The starting design is a 77-residue minibinder that lays its second and third helices against a TIGR01244 family phosphatase from Aurantiacibacter.

Starting binder: SLRRELLRKAEQVRQEMLAEGVDPQDVELAVVFFKSMLAKAGSGEEMLAAFEKFLTISRIVKENARREKEEEERARQ

Target: MEPTKLSETLSVAGQVTAEEVEQLAEAGFKSIICNRPDDEEPGQPDFADIAAAAQAQGMEVRHIPVDAMHPVEMQKDEFARALAEMPAPVLAYCRTGNRCTMLHHAVSG

The two are predicted to dock like this:
């Protein structure tokens, strides 16, 4: 998994695994935001498992899911608040990184 | 009108994203986001800014789809 840096404080990626969370901690990430609802695909890691792995590494973690029922415009203010509150650098992920990218552009104004 | 022209151009971009293998859910979310920005735009400058943001997003999501396809092919070999 190769994060894409969108700003000094935010990088984005596709779905991460619990094992990859340790790698993110080693790379210096302090926080994770999940923009993916649970149960989108068979075999998808549950957010709870990612959160547990992140917390075991001392990272903060939030779930701000985006989908057709919770589109970018609806979720952008919570995402902006998370970025302002959570320790940087932040890794945001969804299935592909695309929803995270859209949120970044929504809050960057 | 500028609004009508930008909506026509956005439809072309939508088709390009689908043709290049972008997840249809992501395509729809990007288009809906563009339309939301366009609806709130109060000037031609704001409309053009909204479209430029949409183009930036579309380029990124198309690149991600291309990389995902390449990774899948490597995994099969």
């Amino acid at each position: 998994m190769e994060p894409t840096k969108l700003s000094e404080t935010l990088s984005v990626a596709g779905q991460v695994t619990a094992e990859e969370v340790e790698q993110l901690a080693e790379a210096g990430f302090k926080s994770i935001i999940c923009n993916r609802p649970d149960d989108e695909e068979p075999g998808q890691p549950d957010f709870a498992d990612i959160a547990a792995a992140a917390q075991a590494q001392g990272m903060e973690v939030r779930h701000i899911p985006v989908d057709a029922m919770h589109p970018v415009e609806m979720q952008k203010d919570e995402f902006a608040r998370a970025l302002a509150e959570m320790p940087a650098p932040v890794l945001a992920y969804c299935r592909t990184g695309n929803r995270c990218t859209m949120l970044h552009h929504a809050v960057s104004g | 009108s500028l609004r009508r022209e930008l909506l026509r151009k956005a439809e072309q971009v939508r088709q390009e994203m689908l043709a290049e293998g972008v997840d249809p859910q992501d395509v729809e979310l990007a288009v809906v986001f563009f339309k939301s920005m366009l609806a709130k735009a109060g000037s031609g400058e704001e409309m053009l800014a909204a479209f430029e943001k949409f183009l930036t997003i579309s380029r990124i999501v198309k690149e991600n789809a291309r990389r995902e396809k390449e990774e899948e092919e490597r995994a099969r070999q």

On binder helix 2, Leu29, Ala30 and Phe33 cover a nonpolar patch around the target's Pro71, Val72, Met102 and Ala106, while Asp26 hydrogen-bonds to target Thr96 and Asn98. Helix 3 runs along the target from Asn98 to His105, and binder Asp23 and Glu68 both form salt bridges with target Arg95. All structures and binding effects here come from computation, not measurement. Each design makes swaps in the best binder so far, the reference, and is compared with it.

If Val61Ile were adopted, would it be worth keeping for binding purposes? Not especially; predicted binding barely changes. Isoleucine adds a carbon at this helix 3 position but rests against target Asn98 just as valine does, and the reference stands.

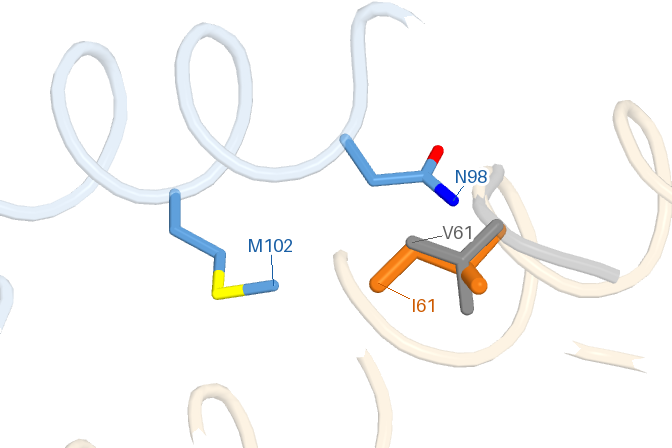
Val61Ile, with the old side chain gray, the new one orange, and target Asn98 and Met102 blue. Only one of the repeated predictions is pictured each time, with dashes for its possible hydrogen bonds; the description keeps to bonds found in a majority of the models.

Judge the Glu68Tyr design: does predicted binding drop? Yes, it drops. Tyrosine hydrogen-bonds to target Arg95 and lies against it and Thr96, but a neutral ring apparently cannot replace the salt bridge. Binder Gln25 also loses its hydrogen bond to target Glu40.

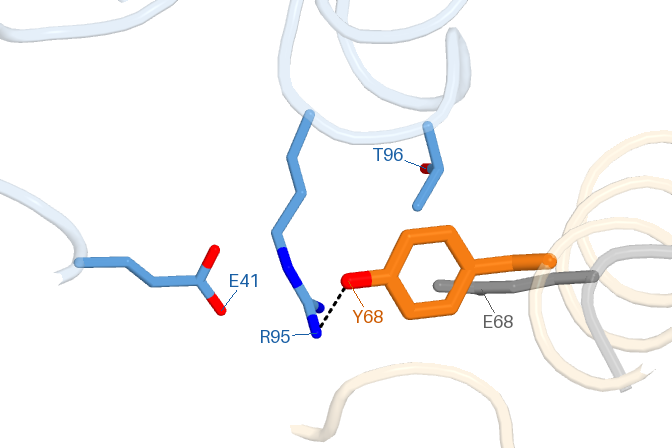
Glu68Tyr beside target Glu41, Arg95 and Thr96.

Is the interaction likely to be reinforced by Val32Arg? Yes, it is predicted to be reinforced. Valine on helix 2 makes no lasting contact, whereas the long, positive arginine pairs with target Glu73, touches Pro71 and hydrogen-bonds to the Ala68 backbone. These gains seem to outweigh binder Lys40 losing its own bridge to Glu73. This design becomes the reference.

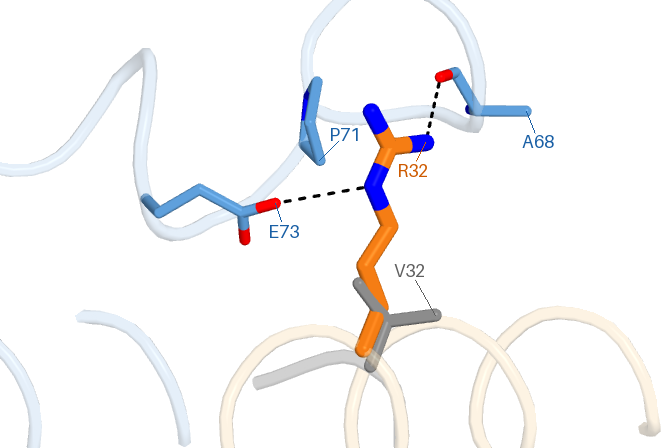
Val32Arg with target Ala68, Pro71 and Glu73.

Would Ala30Gly + Phe33His + Asn64Asp be worth keeping? No, predicted binding declines sharply. Gly30 hardly reaches target Met102, His33 puts a more polar ring against target Val72 and Ala106, and Asp64 lacks asparagine's hydrogen bond to target Asn98. Binder Leu29 also leaves Met102. Any of the swaps could contribute.

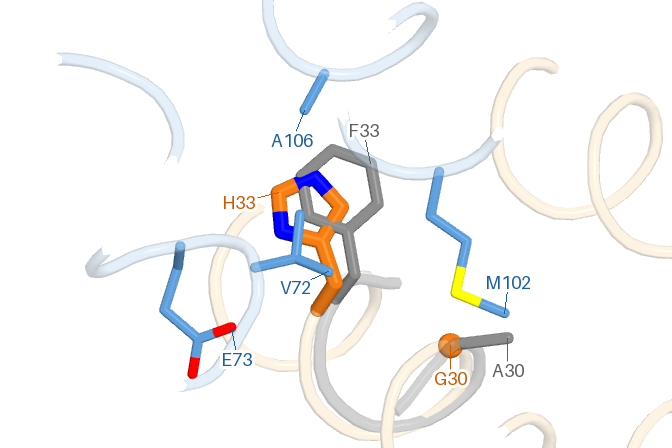
Phe33His and Ala30Gly with target Val72, Glu73, Met102 and Ala106.

Judge Val61Ala: does modelled binding drop? No, it climbs. The contacts do not explain why, since alanine nearly lets go of target Asn98 and binder Lys53 stops resting on target His105. Alanine may simply suit the helix better than the beta-branched valine and isoleucine. The swap joins Arg32 in the reference.

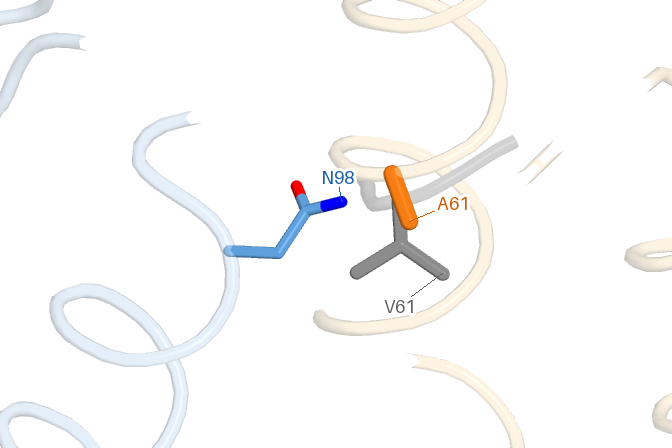
Val61Ala next to target Asn98.

Is Asp26Phe + Ala61Ile + Glu68Gln likely to reinforce the interaction? No, it is expected to undermine it severely. In the reference, Asp26 hydrogen-bonds to target Thr96 and Asn98 and pairs with Arg99; phenylalanine offers only packing. Gln68 gives up the bridge to target Arg95. Ile61 gains contact with target Asn98 and Met102, apparently too little to compensate.

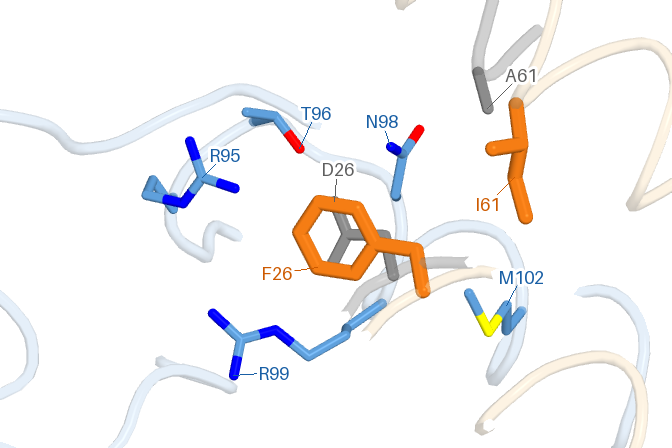
Asp26Phe and Ala61Ile among target Arg95, Thr96, Asn98, Arg99 and Met102.

If Glu68Tyr were adopted with Arg32 and Ala61 in place, would it be worth keeping? No, computed binding declines. Tyrosine now only grazes target Arg95, although binder Gln25 gains contacts with target Asp67 and Ala68. A loss in both backgrounds suggests that the salt bridge matters.

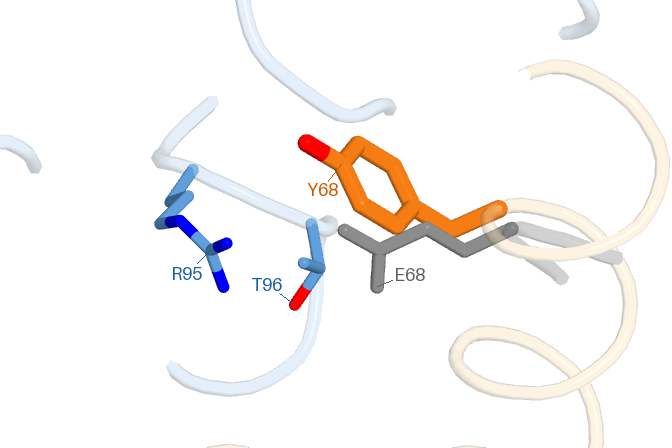
Glu68Tyr with target Arg95 and Thr96.

Judge Asp23Gln + Ala61Pro + Glu68Lys: does predicted binding drop? Yes, steeply, and the binder cannot be placed reliably. Both acidic partners of target Arg95 are gone, one replaced by a positive charge, and proline tends to break helices. These are plausible causes, with no new contacts to confirm them.

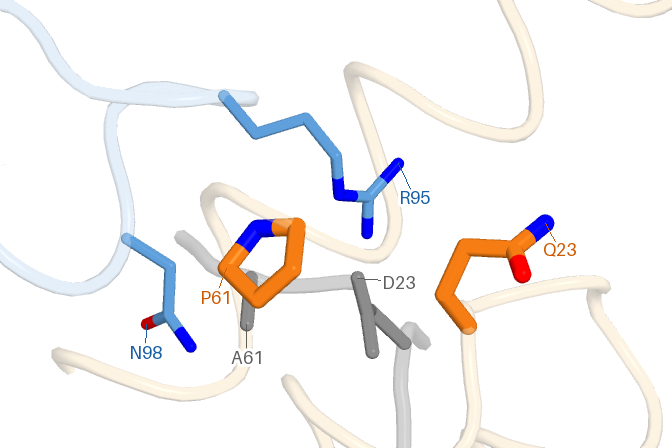
Asp23Gln and Ala61Pro with target Arg95 and Asn98.

Is the interaction likely to be reinforced by Ile57Met + Ala61Val + Glu68Asp? No, it is predicted to be much weaker. Met57 keeps isoleucine's contacts with target Met102 and His105, and Val61 returns to target Asn98, undoing an earlier gain. Asp68 stays negative yet loses the bridge to target Arg95, which suggests that reach matters as well as charge.

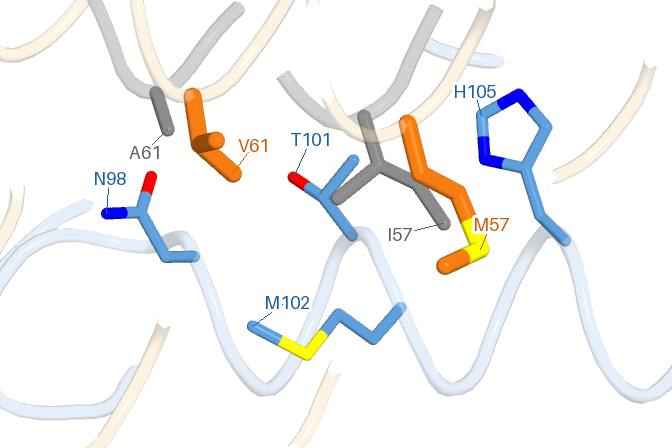
Ile57Met and Ala61Val with target Asn98, Thr101, Met102 and His105.

Would Ser58Ala be worth adopting? Not especially; modelled binding is about the same. Neither side chain at this helix 3 position keeps contact with the target, and the reference retains serine.

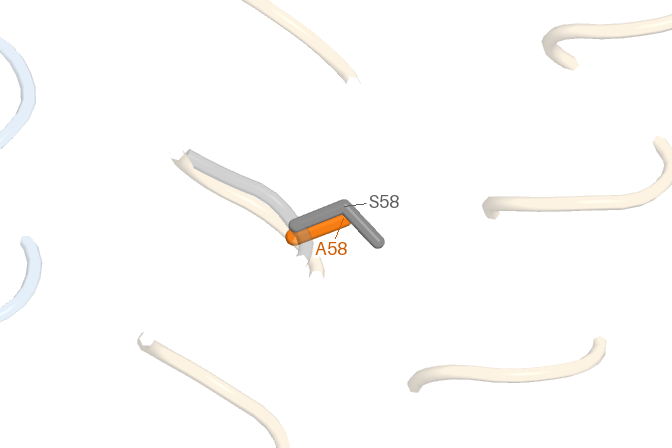
A close view of Ser58Ala on the binder.

Judge Phe33Leu + Ser36Val + Ile60Ala: does computed binding drop? No, it climbs. Leu33 keeps target Val72 and Ala106 and trades His105 for Met102. Val36 settles against target Glu73, which serine only brushes, while Ala60 largely withdraws from target Thr101 and binder Arg32 loses its backbone hydrogen bond. Helix 2 may fit more snugly, but no single swap can be credited. All three enter the reference.

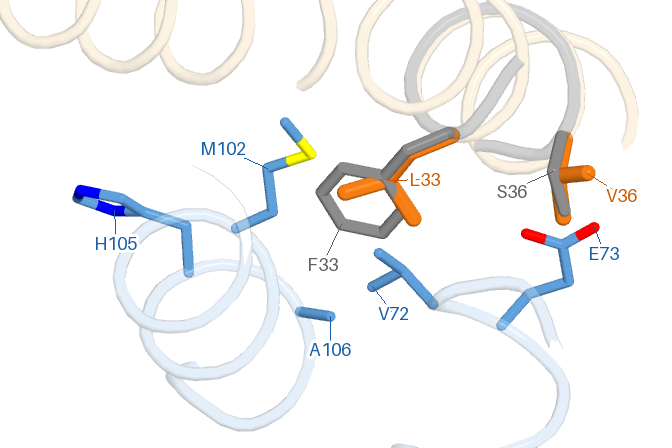
Phe33Leu and Ser36Val with target Val72, Glu73, Met102, His105 and Ala106.

Is Lys40Glu likely to reinforce the interaction? No, the prediction leaves it about as is. Binder Lys40 no longer has a consistent partner, and glutamate finds none. The hydrogen bond from binder Gln25 to the target's own Glu40 disappears at little apparent cost. Lysine stays.

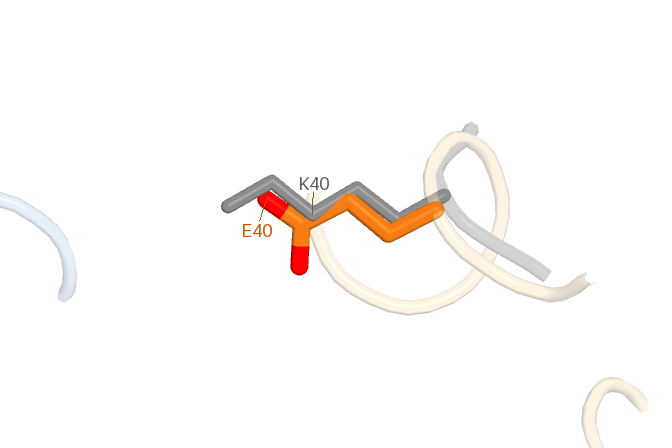
A close view of Lys40Glu on the binder.

If Asp26Trp were adopted, would it be worth keeping? No, predicted binding falls a long way. The links to target Thr96, Asn98 and Arg99 vanish, and the binder sits differently, with tryptophan against target Lys5 and Ser11. A bulky, uncharged ring probably cannot serve the original polar site.

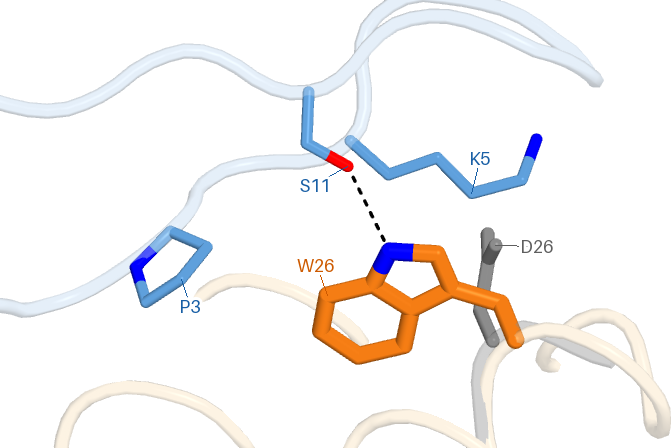
Asp26Trp with target Pro3, Lys5 and Ser11, the old binder overlaid on the new pose.

Judge Asp26Glu: does modelled binding drop? No, it holds steady. The longer acid keeps the hydrogen bonds to target Thr96 and Asn98, though the Arg99 bridge and binder Gln25's hydrogen bond are lost. Set beside tryptophan, this suggests that the retained bonds matter more than the bridge. The reference keeps aspartate.

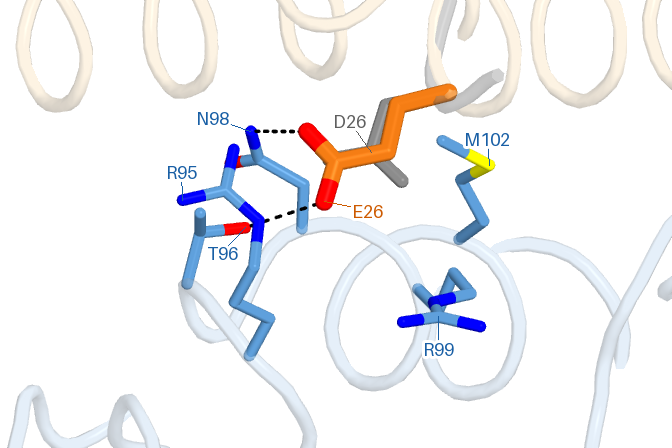
Asp26Glu among target Arg95, Thr96, Asn98, Arg99 and Met102.

Is the interaction likely to be reinforced by Asp23Ser + Leu29Phe + Ala61Gly? No, it is computed to be far weaker, with no trustworthy placement. Serine removes a charge that pairs with target Arg95, phenylalanine may crowd leucine's niche among target Asp67, Pro71, Arg99 and Met102, and glycine may loosen helix 3. Their effects cannot be separated.

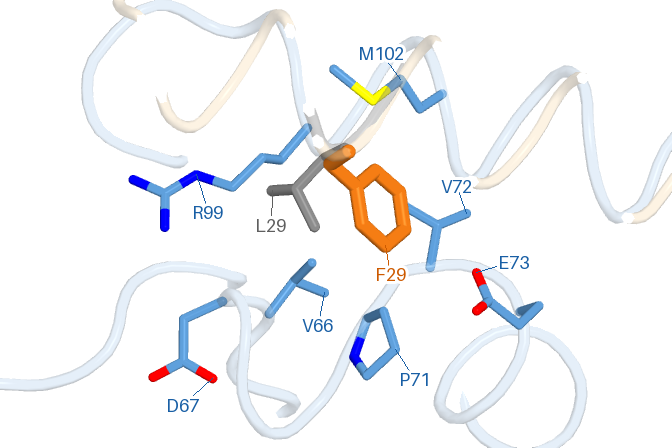
Leu29Phe overlaid on the earlier pose, near target Asp67, Pro71, Arg99 and Met102.

Would Leu29Gly + Leu33Tyr + Lys53Phe be worth keeping? No, predicted binding declines. Glycine empties that niche. Tyr33 adds hydrogen bonds to target His105 and the Ala106 backbone, while Phe53 exchanges lysine's bonds to the target backbone at His105 and Ser108 for packing. The binder shifts, parting its Asp23 from target Arg95 and its Asp26 from target Thr96. Asp26 pairs with Arg95 instead, but the gains seem not to cover the losses.

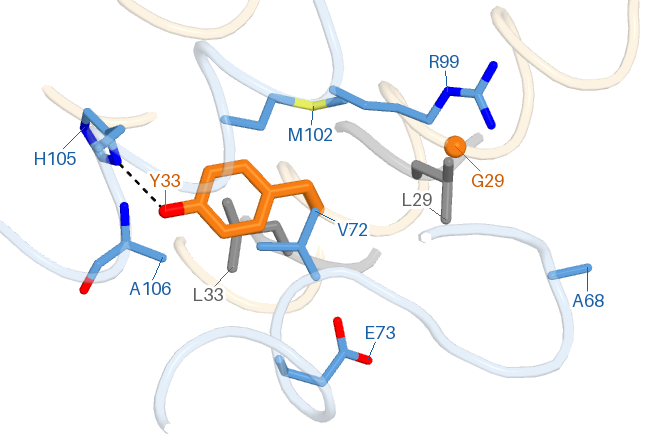
Leu33Tyr and Leu29Gly with target Val72, Arg99, Met102, His105 and Ala106.

Judge Gln25Tyr + Ala30Lys + Asn64Asp: does computed binding drop? Yes, heavily, and no dependable arrangement emerges. In the reference, Gln25 meets target Glu40 and Asp67, Ala30 sits against target Met102, and Asn64 hydrogen-bonds to target Asn98 and the Thr96 backbone. Tyrosine and lysine may be too large there, and aspartate lacks asparagine's hydrogen-bond donor.

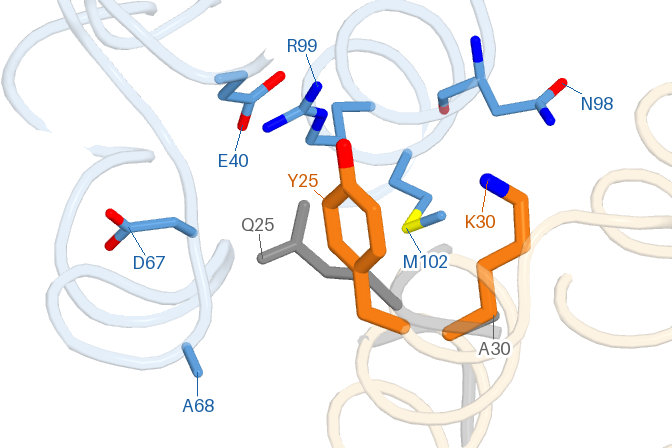
Gln25Tyr and Ala30Lys overlaid on the earlier pose, near target Glu40, Asp67 and Met102.

Is Asp23Asn + Ala60Val + Ala61Tyr likely to reinforce the interaction? No, it is predicted to undermine it greatly, leaving the binder's position uncertain. Asparagine cannot keep the salt bridge to target Arg95, and replacing two alanines that only skim target Asn98 might push helix 3 away.

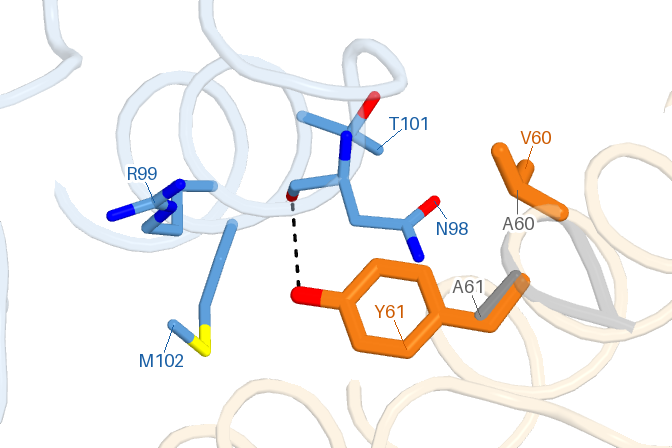
Ala61Tyr and Ala60Val with target Asn98, Arg99, Thr101 and Met102.

The best design overall carries Val32Arg + Phe33Leu + Ser36Val + Ile60Ala + Val61Ala. It is predicted to bind far better than the start, through a confidently modelled interface.

Final binder: SLRRELLRKAEQVRQEMLAEGVDPQDVELAVRLFKVMLAKAGSGEEMLAAFEKFLTISRAAKENARREKEEEERARQ

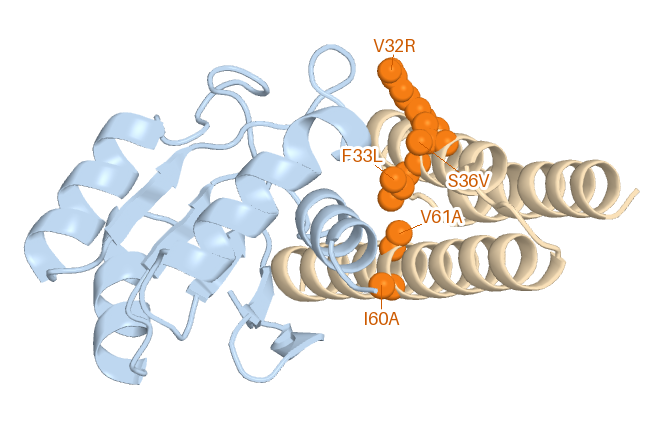
The final complex, with the target pale blue, the binder pale orange and the changed side chains as orange spheres.

Against this target, the predictions favor a compact nonpolar center with well-placed polar groups around it. Binder Leu29, Ala30, Leu33 and Ile57 gather around target Met102, while Arg32 and Val36 meet target Glu73. Position 26 does best with an acid that hydrogen-bonds to target Thr96 and Asn98, and position 68 with a glutamate long enough to reach target Arg95. Alanine is preferred at 61. Binder Asp23, Lys53 and Asn64 also look worth preserving, though they, like the nonpolar center, are changed only in combined swaps. Binder positions 40 and 58 tolerate the swaps tried. The predictions disfavor removing the acids that face Arg95 or putting an aromatic ring at 26 and, less certainly, placing glycine or proline in the contact helices or large side chains at 30 and 61.